Nanobody variants against a polymerase nucleotidyl transferase domain-containing protein

The target is a polymerase nucleotidyl transferase domain-containing protein from Clostridiaceae.

Target sequence: MKLLNDLKLNKIDNLISLAVFGSYGTKYWREGNSDIDILVLIIKRYDIMDEINLEEIILPILKKFFNYENIHLTFLNMSDYDNRLAKQYLDSKNKLIIDEFKEIDFRLYVNKYLRENEWLIRKTREDSKLLEDINGSRL

Starting nanobody, numbered sequentially along the chain: EVQLVESGGGLVQPGGSLTLSCAASGFTFSTYDMAWYRQAPGKKRELVAVIETDGKPSYMDSVKGRFTISRDNAKNSVYLQMNSLRAEDTAVYYCAAFLKGRFTRSWGQGTLVTVSS

Here is the predicted structure of the unmutated complex.
């Protein structure tokens, strides 16, 4: 298993960090069949070209580093602290951090969001279950 | 499944014009960013133009001002209007869709454009 922290990567404009997510490094990952999934945290996204341009720079480097062709990138920016993948970023144990201060800020935003919305997420789940129970018992 | 079918390629003289079309099916077309790529013999496939879901286009410098990408969400189609064609525009042109959640492309089979006297 390759660790992103061993990758020597010069500063690249707009790039905060890289993080492995998904199955790579777990028992479910199958060489040749599975992808290596990488979260790419960026400062900002004005349009898709911010992502395409960065992909053209980093994807060849990652393919050489992992010696693996099927690498898939997923982009998050600083505004995506409420995205469902933001928690997977936090939980990743295989990261390369390039912009330390912005990376810390992103993690703080995500943790704040998760704390503030913990009750709402639980309430929504409970309400959905109650609705399913009511519908199931009416027959 | 995603299906992309390109059409409109052919032989054209330098300075001529050609319109490529791509018909899409098997996905909710209006929610995908769409692009045209091209691959000349012996070269890597390269981006030509991209159009986002809201219709915002972007072009590589080599085609800017000569090519126009557009989309018609009602027809599930994306187009590439190519004007002032040059010999270096000779390539197989591929339609691509950017799959949500993984930033990966689904490809069509390609359509050949030959710019020759």
């Amino acid at each position: 298993m390759k660790l992103l922290n061993d990758l020597k990567l010069n500063k690249i404009d707009n790039l905060i960090s890289l993080a492995v997510f998904g199955s790579y490094g777990t028992k479910y990952w199958r060489e040749g069949n599975s992808d290596i999934d990488i979260l790419v945290l960026i400062i900002k996204r004005y349009d898709i070209m911010d992502e395409i341009n960065l992909e053209e720079i980093i994807l060849p480097i990652l393919k050489k580093f992992f010696n693996y062709e099927n690498i898939h990138l997923t982009f998050l920016n600083m505004s995506d602290y409420d995205n469902r993948l933001a928690k997977q970023y936090l939980d990743s144990k295989n990261k390369l951090i390039i912009d330390e201060f912005k990376e810390i800020d992103f993690r703080l935003y995500v943790n704040k969001y998760l704390r503030e919305n913990e009750w709402l997420i639980r309430k929504t789940r409970e309400d959905s279950k109650l609705l399913e129970d009511i519908n199931g018992s009416r027959l | 499944e995603v299906q992309l079918v390109e059409s409109g390629g052919g032989l054209v003289q330098p300075g001529g014009s050609l319109t490529l079309s791509c018909a899409a099916s098997g996905f909710t077309f209006s929610t995908y960013d769409m692009a045209w790529y091209r691959q000349a013999p012996g070269k890597k496939r390269e981006l030509v133009a991209v159009i986002e879901t809201d219709g915002k286009p972007s072009y590589m410098d080599s085609v800017k001002g000569r090519f126009t990408i557009s989309r018609d969400n009602a027809k599930n189609s994306v187009y590439l209007q190519m004007n002032s064609l040059r010999a270096e525009d000779t390539a197989v042109y591929y339609c691509a869709a950017f799959l949500k959640g993984r930033f990966t492309r689904s490809w069509g089979q390609g359509t050949l454009v030959t710019v020759s006297s």

All structures and binding effects described here are computed, and none has been measured.

Trial 1. The F103S/R105Y variant looks, in the prediction, like a far worse binder than the starting design, our first running best. In the binder's CDR3, Phe103 lies against target Ile48, Glu51, Ile52, Glu55 and Phe75, while Arg105 pairs with target Glu55. The variant cannot be placed reliably on the target. Losing either the ring or the salt bridge could be responsible.

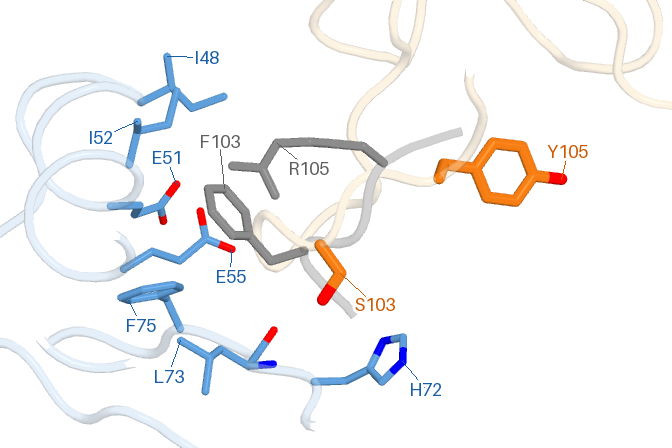
F103S/R105Y overlaid on the earlier pose, with old side chains gray, new ones orange and target residues, including Ile52, Glu55 and Phe75, blue. In every panel, a dashed line is a polar contact in that particular model; the description keeps to bonds found in a majority of the models.

Trial 2. Once K100R is introduced, the nanobody is predicted to become a weaker binder. Neither lysine nor arginine makes a lasting target contact from this CDR3 position, and the charge is unchanged, so the contacts do not explain the loss.

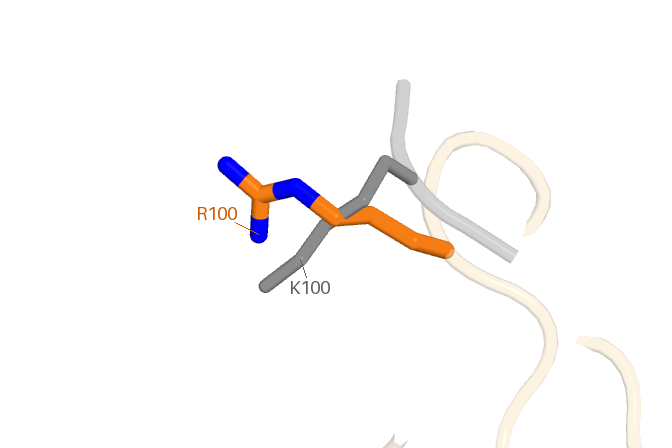
K100R, with no target residue near enough to be drawn.

Trial 3. The E52D/S58F/F103W/T104I variant is expected to lose much of its affinity for the target. In CDR2, Glu52 pairs with target Arg45 and Ser58 touches target Met49; in CDR3, Thr104 rests on target His72 next to the binder's Phe103. Shortening the acid while enlarging the other three side chains leaves no dependable pose. Crowding is plausible, but no single mutation can be blamed.

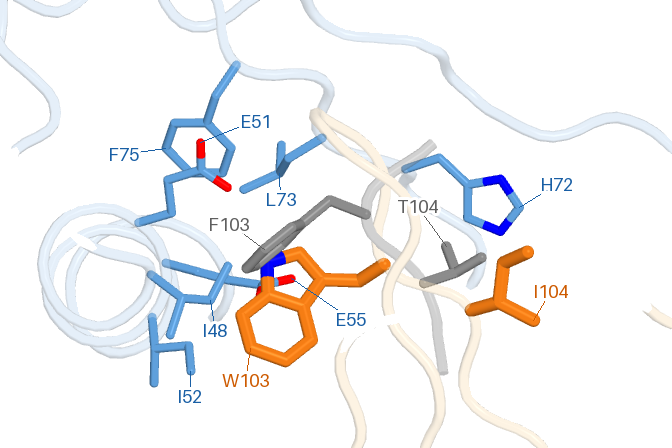
F103W and T104I with target Ile48, Ile52, His72 and Phe75.

Trial 4. As for G101L/F103I, the binder ends up with far worse predicted binding. Its Gly101 only grazes target Thr74, whereas Phe103 has a broad footprint. No clear binding mode emerges. Branched isoleucine may be a poor substitute for the flat ring, though the added leucine could also disturb CDR3.

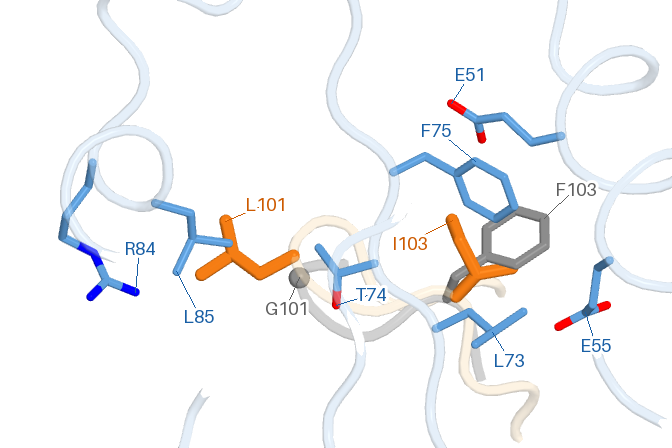
G101L/F103I near target Glu51, Thr74, Phe75 and Leu85.

Trial 5. With E52A, computed binding deteriorates sharply relative to the running best. Besides its salt bridge to target Arg45, the binder's Glu52 lies against target Asp47 and Ile48 and hydrogen-bonds to the Ile48 backbone. Alanine can make neither polar interaction, and the variant has no reliable placement. Those losses apparently outweigh any relief from removing a negative charge beside Asp47.

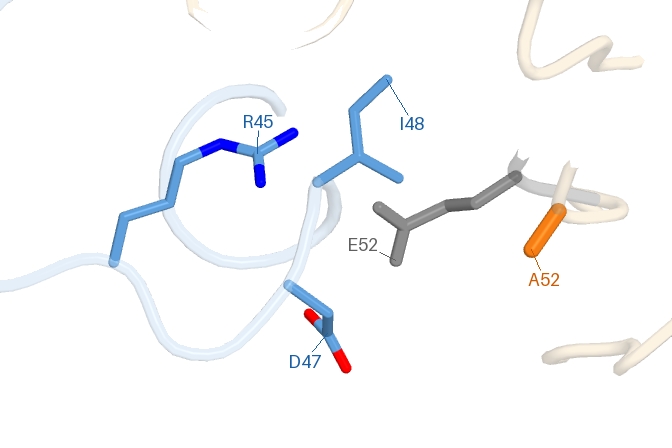
E52A with target Arg45, Asp47 and Ile48.

Trial 6. Upon G101P, the complex is predicted to form much more readily, and this variant becomes the running best. Pro101 only brushes target Thr74, as glycine does, and adds a light touch on target Leu85. Over in CDR1, Asp33 gains a salt bridge to target Arg45. With so little new packing, I suspect that proline helps by restricting CDR3 to a shape that suits the target.

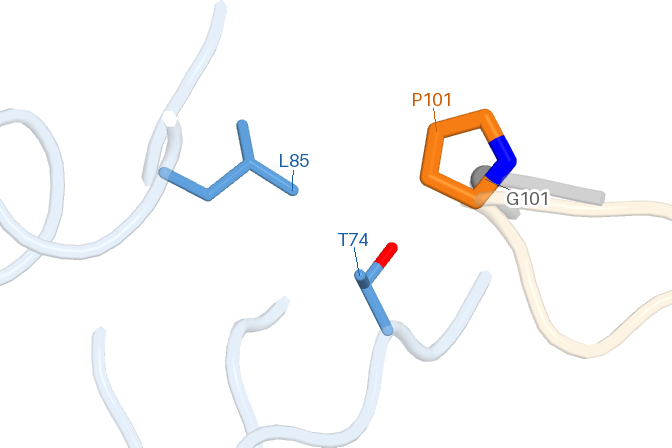
G101P beside target Thr74 and Leu85.

Trial 7. The F98W/F103A variant, as modelled, looks like a far worse binder than the running best. Both CDR3 phenylalanines cover Ile48 and Ile52 on a target helix, and Phe103 also shares a backbone hydrogen bond with target Leu73. The variant finds no convincing pose. A larger ring at 98 seems unable to make up for the one removed at 103, and may itself fit poorly.

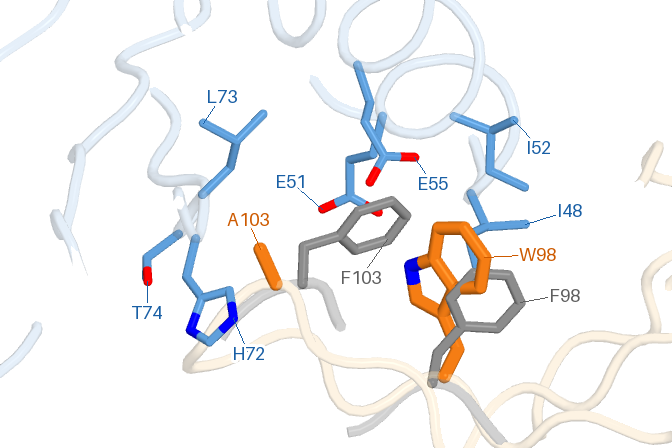
F98W/F103A overlaid on the earlier pose, with target Ile48, Ile52 and Leu73.

Trial 8. Once E52Y is introduced, the nanobody is expected to become a much weaker binder. Tyrosine gives up the charge that pairs with target Arg45 and brings a bulky ring to where glutamate reaches the backbone of target Ile48. A poor fit is likely, although the variant's placement is too uncertain to show it.

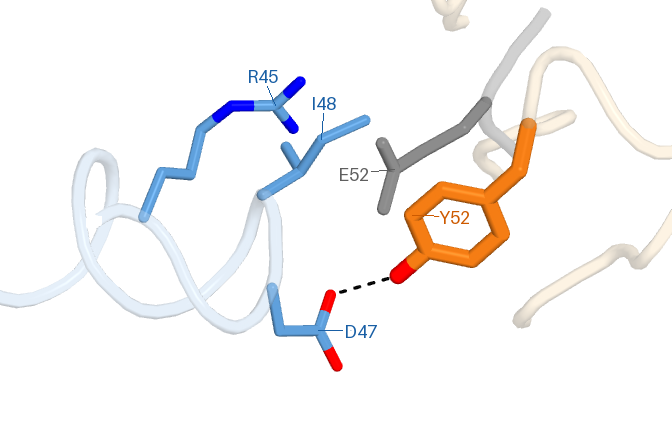
E52Y with target Arg45, Asp47 and Ile48.

Trial 9. The F103M variant is predicted to lose affinity. Methionine keeps the contacts with target Glu51, Ile52 and Phe75, along with the backbone bond to Leu73, but no longer reaches Ile48 or Glu55. The binder's Thr104 also comes off target His72. This mutation isolates position 103, and suggests that a flexible hydrophobic chain fills the site less completely than a phenyl ring.

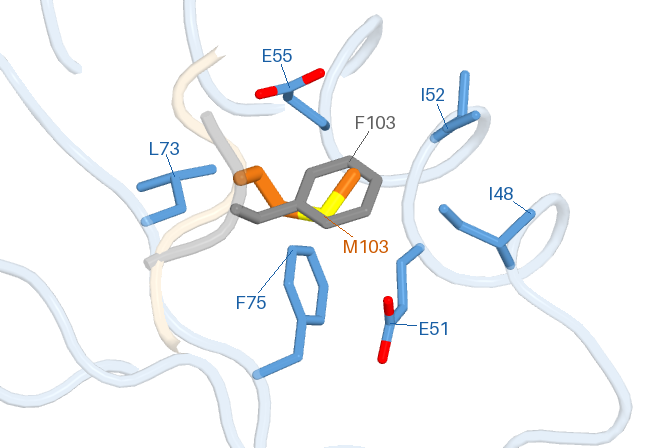
F103M among target Ile48, Glu51, Ile52, Glu55 and Phe75.

Trial 10. As for D33Q/V50M, the binder ends up binding far worse in the prediction. Its Asp33 pairs with target Arg45 and touches Ile48, while Val50 in CDR2 sits against target Ile48 and Met49. No trustworthy pose remains. Glutamine removes the charge and methionine needs more room, and either could account for the loss.

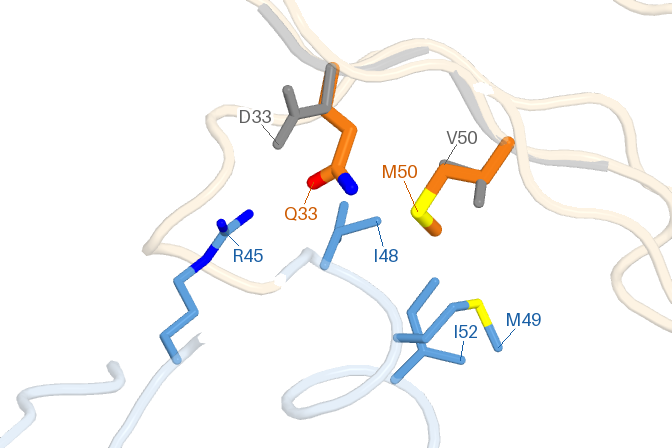
D33Q/V50M overlaid on the earlier pose, with target Arg45, Ile48 and Met49.

Trial 11. With V50I, predicted binding deteriorates greatly relative to the running best. Isoleucine adds just one carbon to the valine facing target Ile48 and Met49, yet the nanobody can no longer be positioned with confidence. Since the chemistry is much the same, I infer that there is very little spare room against this helix.

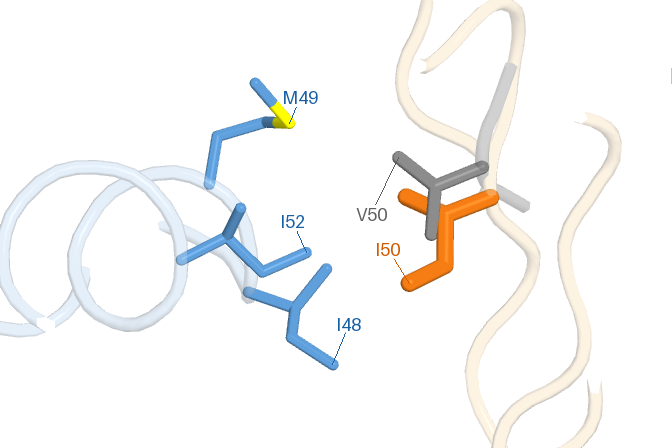
V50I facing target Ile48, Met49 and Ile52.

Trial 12. Upon R102L/T104Y, the complex is expected to form less readily. The binder's Arg102 makes salt bridges to target Asp35 and Asp37 and contacts His72. Leucine instead leans on target Leu85, with its backbone hydrogen-bonding to His72 and Thr74. Tyr104 keeps threonine's contact with target His72, but Phe103 loses its packing against target Glu55 and its bond to Leu73, and the binder's Lys100 approaches the like charge of target Arg45. The lost salt bridges are a likely cost, though the two mutations are not separated.

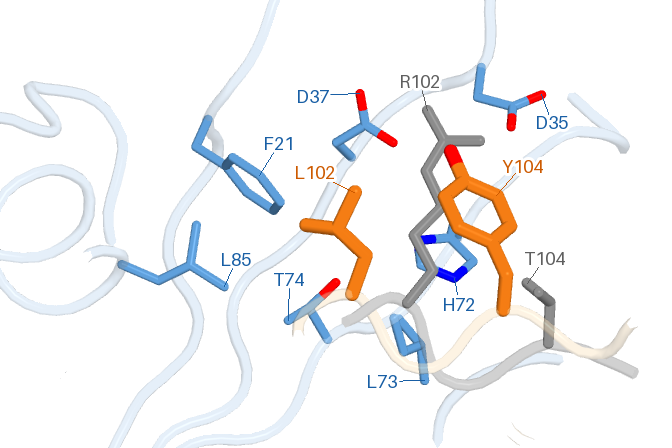
R102L/T104Y with target Asp35, Asp37, His72, Thr74 and Leu85.

Trial 13. The V50I/F98R/F103P/R105A variant looks like a far worse binder in the model. It removes both rings covering target Ile48 and Ile52, drops the salt bridge to target Glu55, and includes the isoleucine that is unfavorable alone. With no settled pose, the damage cannot be apportioned.

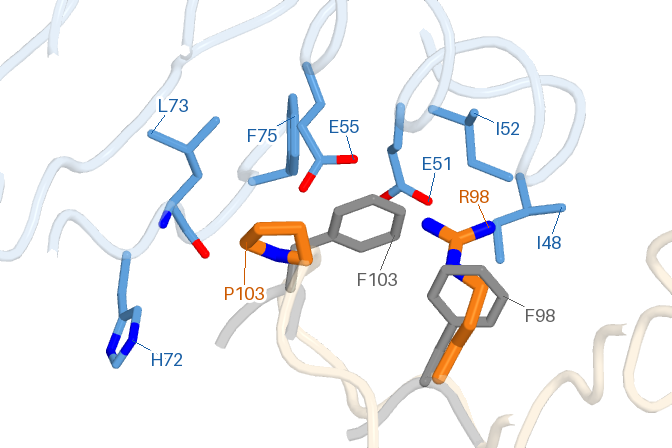
F98R and F103P overlaid on the earlier pose, with target Ile48, Ile52 and Phe75.

Trial 14. Once E52N/T104S is introduced, the nanobody is predicted to become a tighter binder, and both mutations enter the running best. Asn52 gives up the salt bridge to target Arg45 but keeps the hydrogen bond to the Ile48 backbone, without putting a negative charge beside Asp47. Ser104 loses the contact with target His72, and the binder's Lys56 stops packing against Asp47 while still pairing with it. Reduced repulsion may explain the gain, but serine could also contribute.

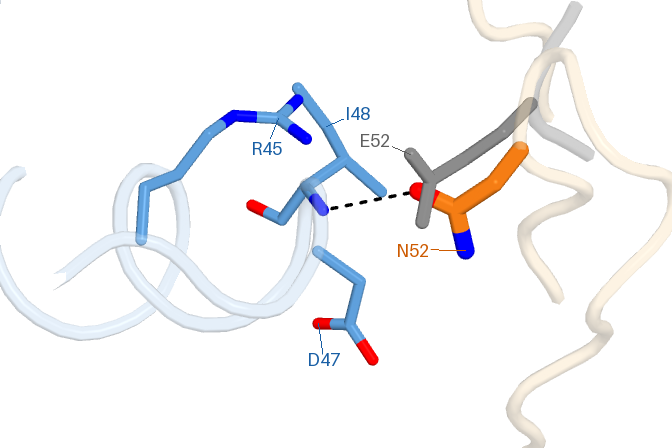
E52N with target Arg45, Asp47 and Ile48.

Trial 15. The K56D/F98Y variant is expected to lose a great deal of affinity. In CDR2, Asp56 makes no lasting contact where lysine pairs with target Asp47, and the binder's Asn52 shifts its hydrogen bond from the target's Ile48 backbone to Asp47. Tyr98 still covers target Ile48 and Ile52. The contacts point toward the charge reversal, although a cost from the new hydroxyl cannot be excluded.

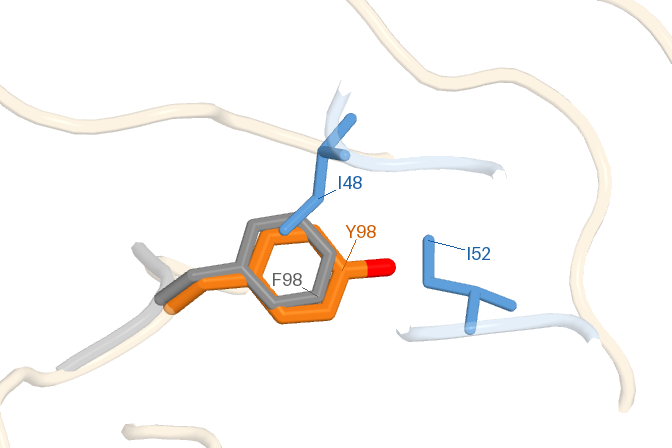
F98Y against target Ile48 and Ile52.

Trial 16. As for V50I/R102Q, the binder ends up with far worse computed binding and no well-defined pose. In the running best, Arg102 pairs with target Asp35 and rests on His72, and glutamine cannot keep that salt bridge. However, V50I, facing target Ile48 and Met49, is already very unfavorable alone, so this says little about position 102.

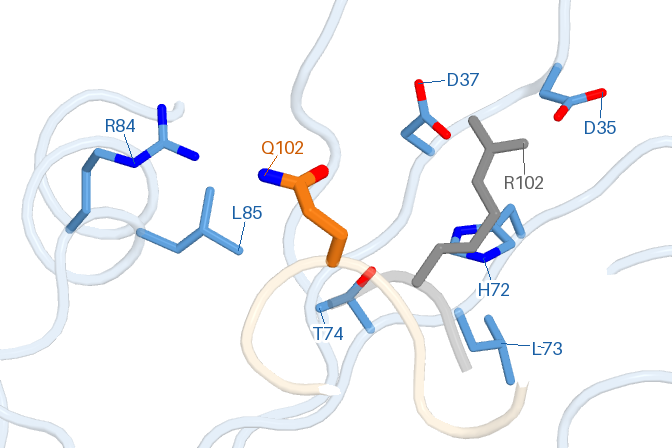
R102Q near target Asp35, Asp37 and His72.

Trial 17. With N52E/S58N/L99N/K100R, predicted binding improves relative to the running best, and all four mutations are kept. Glu52 regains its salt bridge to target Arg45, again close to the like charge of Asp47. Asn58 keeps the contact with target Met49 and adds a hydrogen bond to Asp47. The binder's Lys56 settles back against Asp47, its Val50 loses touch with Met49, and position 99 still has no steady partner. Arg100 pairs with target Glu51 despite lying near Arg45. Because K100R alone is unfavorable in trial 2, its effect may depend on its neighbors, or the other mutations may carry the gain.

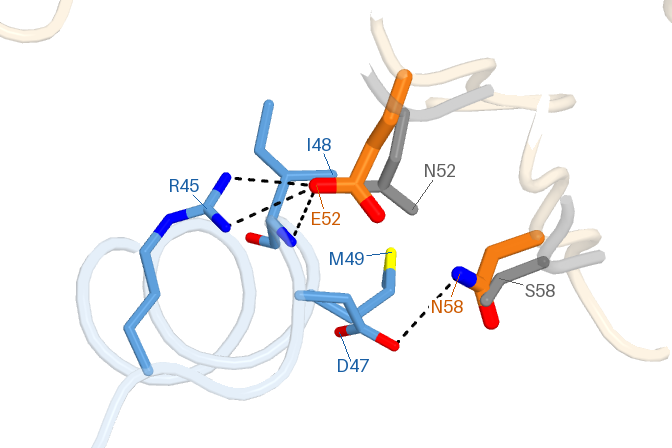
N52E and S58N with target Arg45, Asp47, Ile48 and Met49.

The best design overall is that of trial 17, which is predicted to bind far better than the start, with a confidently modelled interface. It carries S58N/L99N/K100R/G101P/T104S, with position 52 back at glutamate.

Final sequence: EVQLVESGGGLVQPGGSLTLSCAASGFTFSTYDMAWYRQAPGKKRELVAVIETDGKPNYMDSVKGRFTISRDNAKNSVYLQMNSLRAEDTAVYYCAAFNRPRFSRSWGQGTLVTVSS

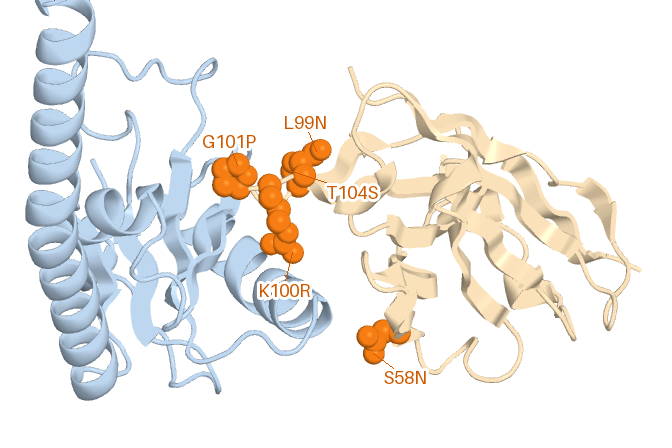
The final complex, with the target pale blue, the binder pale orange and side chains that differ from the start as orange spheres.

The predictions favor a closely fitted hydrophobic surface over the target helix bearing Ile48, Met49 and Ile52, supplied by the binder's Val50, Phe98 and Phe103 and framework Leu47 and Met60. Single mutations support phenylalanine over methionine at 103, valine over isoleucine at 50, and proline over glycine at 101, the last probably for loop shape.

Around that patch, they favor complementary charges: binder Lys56 for target Asp47, Arg102 for target Asp35 and Asp37, Arg105 for target Glu55, and Asp33 for target Arg45. These assignments are less certain, since each position is changed only alongside others. Binder position 52 appears to need a side chain that can hydrogen-bond to the target's Ile48 backbone, as glutamate and asparagine do. The changes to avoid in the binder are extra bulk at 50, alanine or tyrosine at 52, replacement of Phe103, and probably removal or reversal of the charges at 33, 56, 102 and 105.